# A nanobody at the proline-rich loop of a UPF0102 protein

A lone cysteine, just beyond three consecutive prolines, marked the binding site on the bacterial UPF0102 protein GH141_04730. The structures in this study were models, so every effect on binding is a prediction and not a measurement.

Target: MNRKSLGRRGEEIAQRFLKKQGYRILARNFHTRWGELDIVAQDGAEVVFVEVKTRTSSDFVRPEEAVNFKKQDHLRKAAEIWLAKNYSLEPPPCRFDVVAVIIKKDNEPEIEHLRDAFQ

Starting nanobody, numbered sequentially along its chain: EVQLVESGGGLVQAGGSLRLSCAASGSTSGITRMGWYRQAPGKQRVVVASITSSGIAFYSNSVKGRFTISRDNAKNTVYLQMNSLKPEDTAVYYCWLLQNFRGQYWGQGTQVTVSS

Co-folded model of the target and the binder:
Amino acid sequence: MNRKSLGRRGEEIAQRFLKKQGYRILARNFHTRWGELDIVAQDGAEVVFVEVKTRTSSDFVRPEEAVNFKKQDHLRKAAEIWLAKNYSLEPPPCRFDVVAVIIKKDNEPEIEHLRDAFQ
Amino acid sequence: EVQLVESGGGLVQAGGSLRLSCAASGSTSGITRMGWYRQAPGKQRVVVASITSSGIAFYSNSVKGRFTISRDNAKNTVYLQMNSLKPEDTAVYYCWLLQNFRGQYWGQGTQVTVSS
Repeated sequence: MNRKSLGRRGEEIAQRFLKKQGYRILARNFHTRWGELDIVAQDGAEVVFVEVKTRTSSDFVRPEEAVNFKKQDHLRKAAEIWLAKNYSLEPPPCRFDVVAVIIKKDNEPEIEHLRDAFQ
Repeated sequence: EVQLVESGGGLVQAGGSLRLSCAASGSTSGITRMGWYRQAPGKQRVVVASITSSGIAFYSNSVKGRFTISRDNAKNTVYLQMNSLKPEDTAVYYCWLLQNFRGQYWGQGTQVTVSS
């Protein structure tokens, strides 16, 4: 499975997981000049920017839950662009989450959801 | 912690102008929005204007076309130019900012009084 189809499958799995947890999906793959917001979701009154990290079970390196500081800065800038387009005068409270997905050949995928992964 | 200090309020006749300013100090990294709310006597505090870190401005309908918000990121300062003031604009004006998308900070407020 190539990286693009692996990433796309991981995002689909993460989206289904978040829906089961009661989140409403607001956007997927929102592109900006700073990068892409993988999933934008609503969790009650909060808007949640979700970074999806996908691996297969054959990888020797587990998914890194941490998002490096440069990526964090880019995600904050991308989030501001999304918020300006969708919430003008009074933005809702927001947070940044990570969903780590391990895709297994013969089993259900393993999912770890890190709420409030960085600020 | 972030501290906000407003200035520029006062008494003005209808049709006049005032310029409010608000400086943020302390731990000022990660400021994403700055803005102004106001609270008239006996009313709820309501948003007047806000501005993103990139300079995109938003206005309530009651002030659109009369008020202009701007910010100086180097000074961590937000401004509200208020033109064509009306008695209905009489309120305490509060500086507001959002840090890290959810940390809210408020100034002590500055009184604006518009006489007819």

The site joined a helix carrying target E80 and A84, a loop from Y87 to P93, and a strand carrying C94. The starting nanobody served as the first lead.

## Round 1

Replacing Q with N at position 104 left computed binding about level. Neither amide at this CDR3 position held a steady target contact, and Q104 stayed.

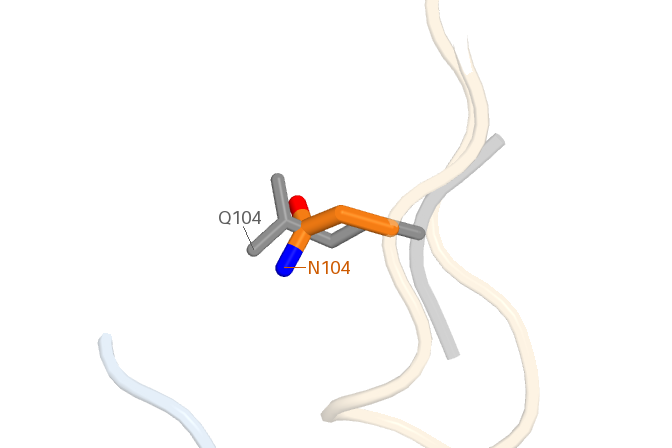
Q to N at binder position 104, with the old side chain gray and the new orange; target residues, blue in close-ups, are too distant to appear. Here and below, any dashes link polar atoms that lie close in one sampled model; the discussion ignores those that don't recur across predictions.

## Round 2

With S to G at position 50, computed binding went down sharply. S50 in CDR2 had hydrogen-bonded to the backbone of target L89. The variant had no reliable pose, perhaps because glycine lacks that hydroxyl and loosens the chain.

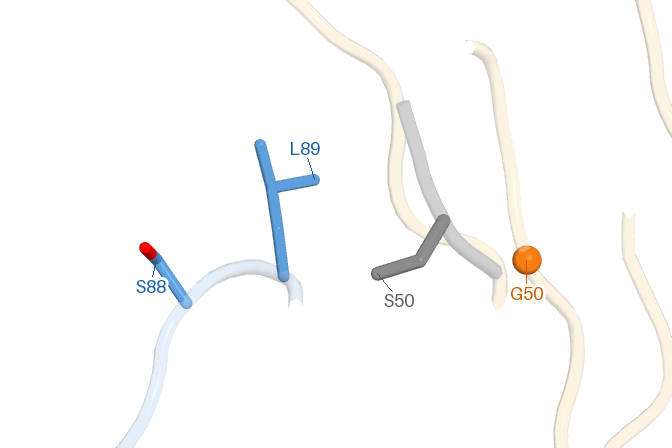
S to G at position 50, beside target S88 and L89.

## Round 3

I to W at position 56 and R to D at position 102 came out far behind in the prediction. I56 in CDR2 had only grazed target A84, whereas R102 in CDR3 had formed salt bridges with E46 and D116. No dependable pose emerged. Aspartate would probably repel those acids, though the bulky tryptophan may have contributed.

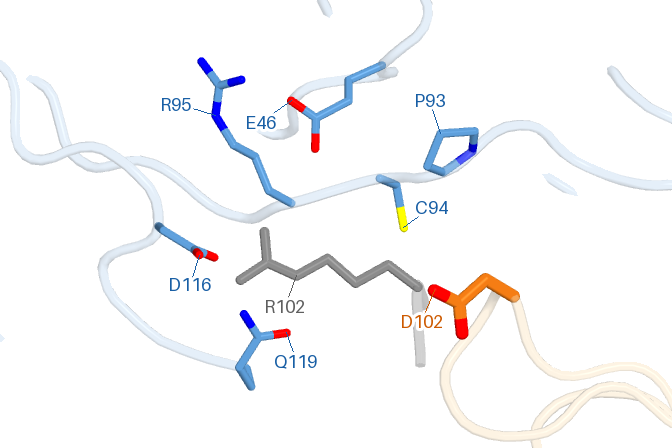
R to D at position 102, near target E46, R95 and D116.

## Round 4

S to F at position 50 and N to Q at position 100 were predicted to weaken binding greatly. Phenylalanine could not supply the serine's hydrogen bond, and N100 in CDR3 had rested against target Q119. With the pose uncertain, neither replacement could be singled out.

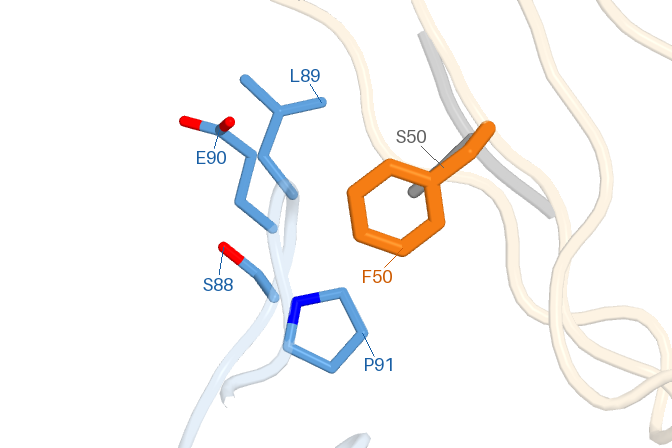
S to F at position 50, overlaid on the earlier pose near target S88 to P91.

## Round 5

F to R at position 58 was expected to give a much weaker binder. The CDR2 ring had lain against target A84, S88 and L89, and the variant found no convincing pose. A flexible, charged side chain probably suited this largely nonpolar patch poorly.

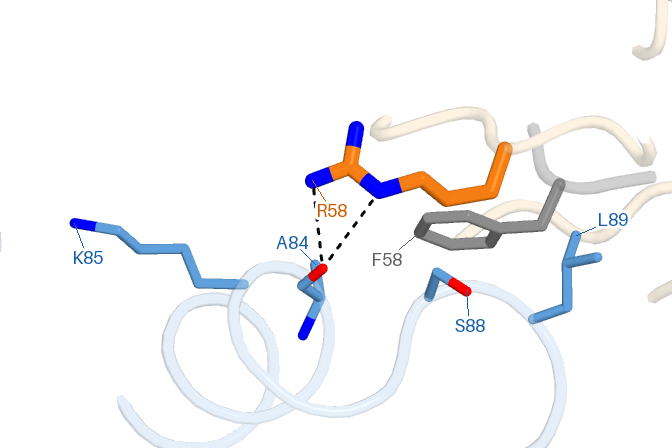
F to R at position 58, beside target A84, K85, S88 and L89.

## Round 6

The variant with F to S at position 58 and R to Y at position 102 was predicted to bind far more weakly. S58 hydrogen-bonded to the target's S88 backbone but no longer reached A84. Y102 lay against Q119 without the salt bridges, and neighboring binder F101 lost its hold on target C94.

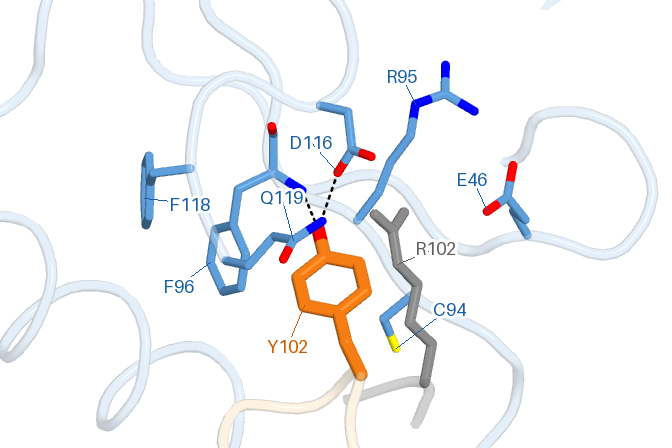
R to Y at position 102, near target E46, C94, D116 and Q119.

## Round 7

Replacing L with Q at position 98 was predicted to strengthen binding. The CDR3 leucine had only brushed target P91, while glutamine hydrogen-bonded to the P92 backbone. Binder S53 also gained a backbone hydrogen bond to target E80. These bonds apparently outweighed lost packing on E80 and P93, and the variant became the current lead.

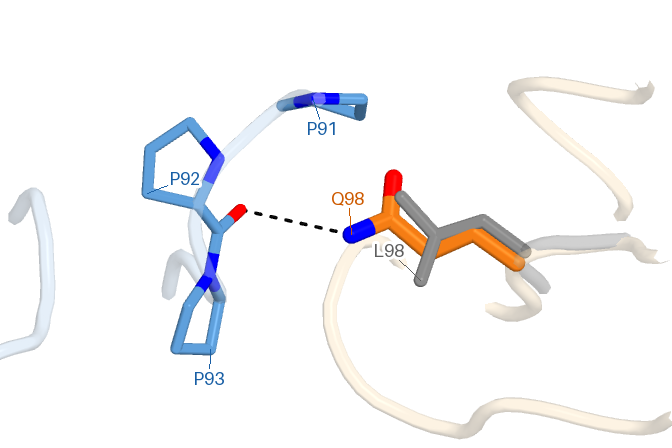
L to Q at position 98, beside target P91, P92 and P93.

## Round 8

With I to V at position 56 and Y to E at position 59, computed binding went up. V56 had no steady contact, and E59, like the tyrosine, only skimmed target L89. The effect of these CDR2 replacements may have been indirect, since binder R33 and S50 gained hydrogen bonds to the backbones of target Y87 and S88, respectively. Both replacements were carried forward.

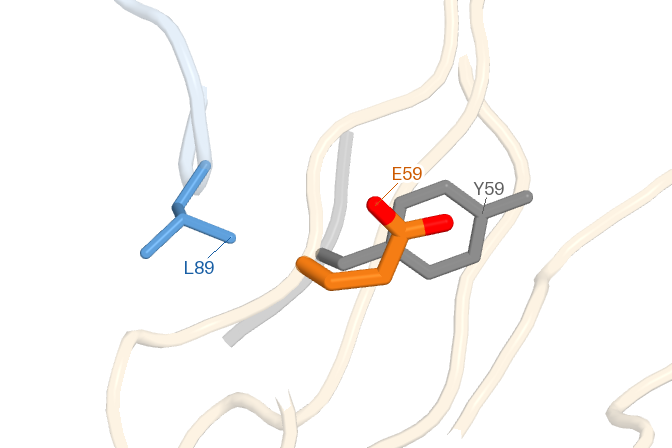
Y to E at position 59, beside target L89.

## Round 9

Q to N at position 104, now on the updated lead, came out behind in the prediction. The pose shifted, and the once idle position hydrogen-bonded to target E90 and the P91 backbone. However, binder R33 in CDR1 lost its bonds to Y87 and S88 and its packing on P91, possibly the greater cost. The lead was unchanged.

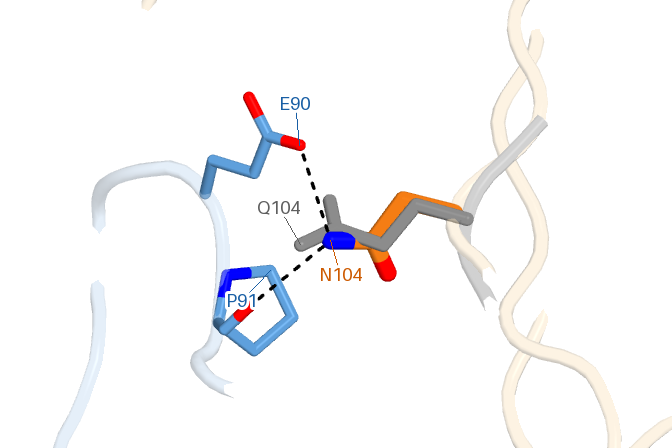
Q to N at position 104 near target E90 and P91, with the old binder overlaid on the new pose.

## Round 10

T to I at position 32 was predicted to weaken binding. Isoleucine in CDR1 pressed against target E80, which threonine had scarcely met. The added contact did not explain the decline, although a nonpolar group may be a poor neighbor for a carboxylate.

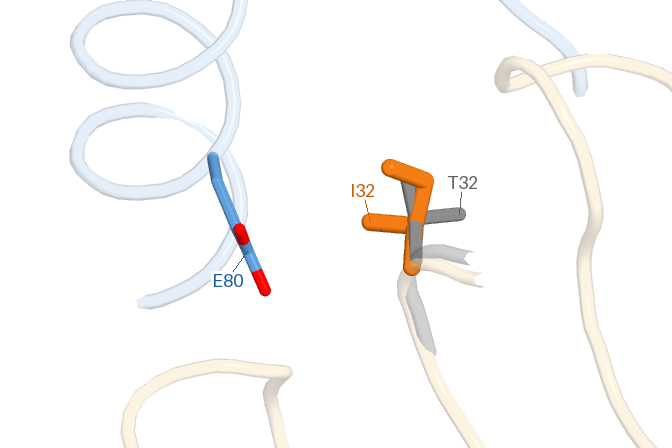
T to I at position 32, beside target E80.

## Round 11

F to L at position 58 and R to Y at position 102 sent computed binding steeply down. L58 kept only target A84 of the ring's three partners. Y102 packed against R95 and Q119, removing a like-charge approach to R95 but also both salt bridges. Hydrogen bonds to the Y87, S88 and P92 backbones were lost too.

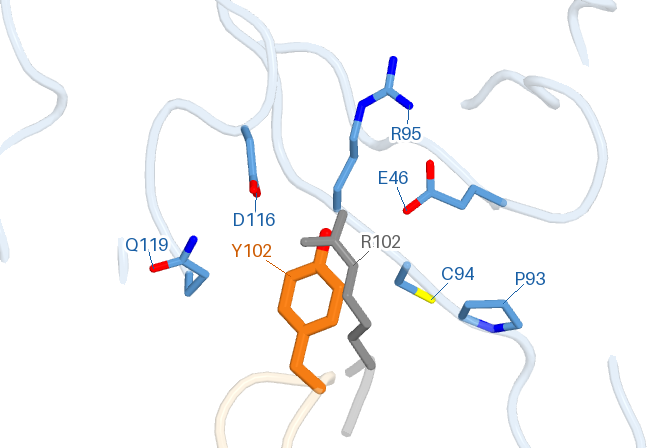
R to Y at position 102, near target E46, R95, D116 and Q119.

## Round 12

N to R at position 100 and F to D at position 101 were expected to make a far weaker binder. N100 had been marginal, but F101 had nestled among target R76, A79, L83, C94 and F96, pairing backbones with C94. No trustworthy pose remained. A carboxylate in this mostly hydrophobic pocket was the likelier, though unproven, cause.

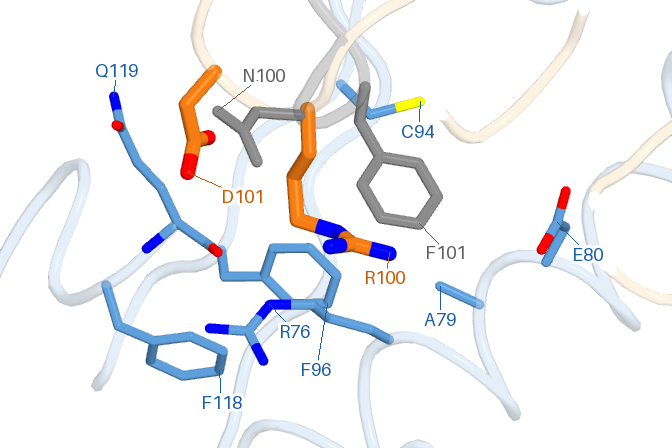
N to R at position 100 and F to D at position 101, overlaid on the earlier pose near target A79, C94, F96 and Q119.

## Round 13

With E to Y at position 59 and Q to L at position 98, the nanobody was predicted to bind more weakly. These reversions removed the bond to target P92, along with those gained to Y87, S88 and E80. Keeping V56 was thus not enough to preserve that network.

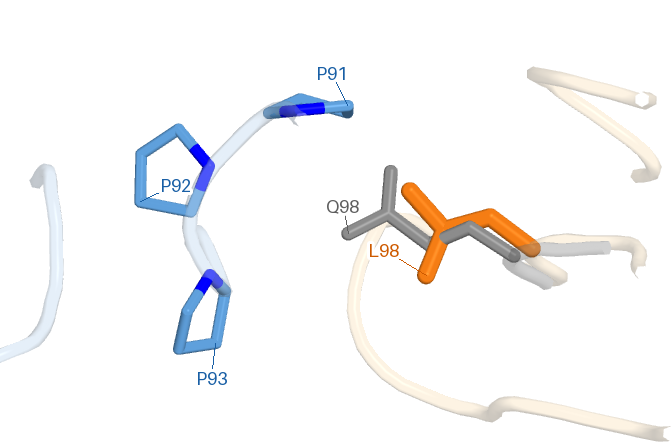
Q to L at position 98, beside target P91, P92 and P93.

## Round 14

S to N at position 53 and F to S at position 101 came out far behind in the prediction. S53 in CDR2 had held target E80 through two hydrogen bonds, and serine was presumably too small to fill the F101 pocket. The pose was unresolved, and either replacement could have been responsible.

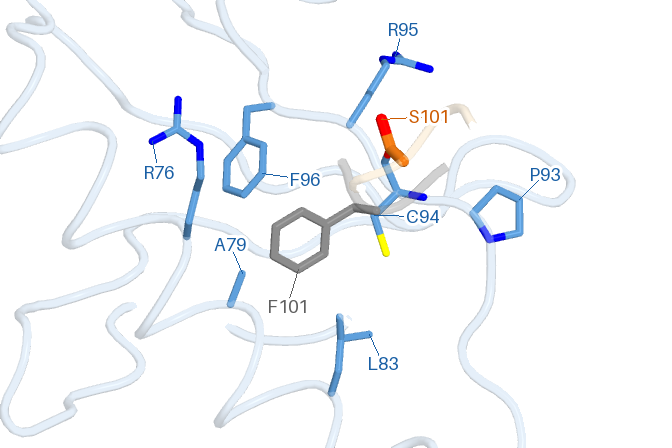
F to S at position 101, overlaid on the earlier pose near target A79, L83, C94 and F96.

## Round 15

The variant with R to N at position 33 and Q to N at position 104 was predicted to bind more tightly. The pose shifted, and N33 bonded to the backbone of target E80, whereas arginine had reached Y87 and S88. N104 again engaged E90 and P91, while binder Y37 moved from E90 to L89. Since N104 alone had fallen behind in round 9, the shorter residue at 33 probably suited the shifted pose better. The pair entered the current lead.

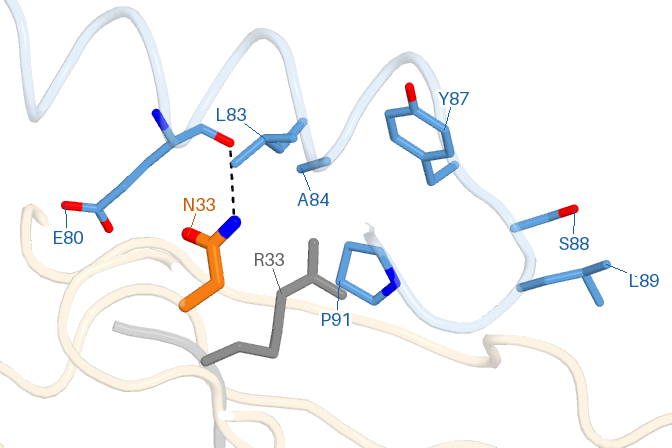
R to N at position 33, near target E80, Y87, S88 and P91.

## Round 16

Replacing Q with I at position 98 left computed binding essentially unchanged. Isoleucine traded the hydrogen bond to target P92 for packing on P91, while contacts with I81 and P93 lapsed elsewhere. Either way of engaging the prolines seemed to serve, and Q98 stayed.

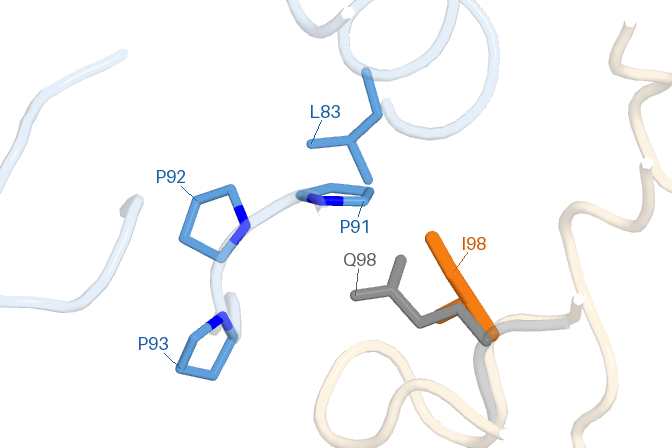
Q to I at position 98, near target L83 and P91 to P93.

## What the predictions favored

The best design came from round 15 and carried N33, V56, E59, Q98 and N104. It had a confidently modeled interface and came out far ahead of the start in the prediction.

Final nanobody: EVQLVESGGGLVQAGGSLRLSCAASGSTSGITNMGWYRQAPGKQRVVVASITSSGVAFESNSVKGRFTISRDNAKNTVYLQMNSLKPEDTAVYYCWLQQNFRGNYWGQGTQVTVSS

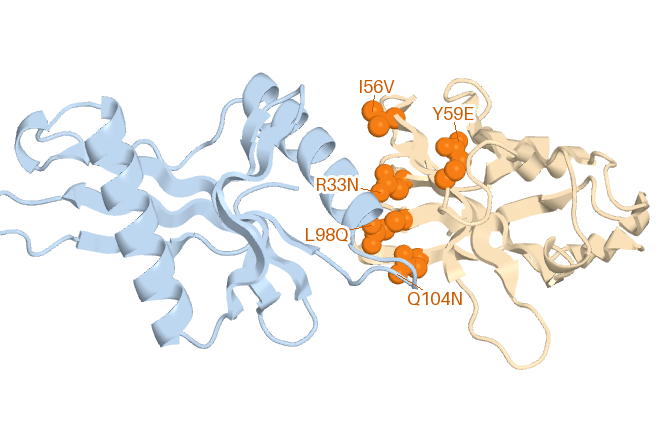
The final complex, with the target pale blue, the binder pale orange and side chains differing from the start as orange spheres.

The predictions favored phenylalanine at binder position 101 for the pocket beside target C94, and arginine at 102 for E46 and D116, although both were replaced only in paired changes. They also favored phenylalanine at 58, which finally lay on target I81, A84 and K85. Small polar residues at 32, 33 and 53 suited target E80, and glutamine or isoleucine at 98 suited the prolines. N104 engaged E90, but helped only in the company of N33.

The choices to avoid were charged or small residues in place of either phenylalanine, loss of the positive charge at 102, and isoleucine at 32. Serine at 50 was also best retained, although its evidence came from the starting pose.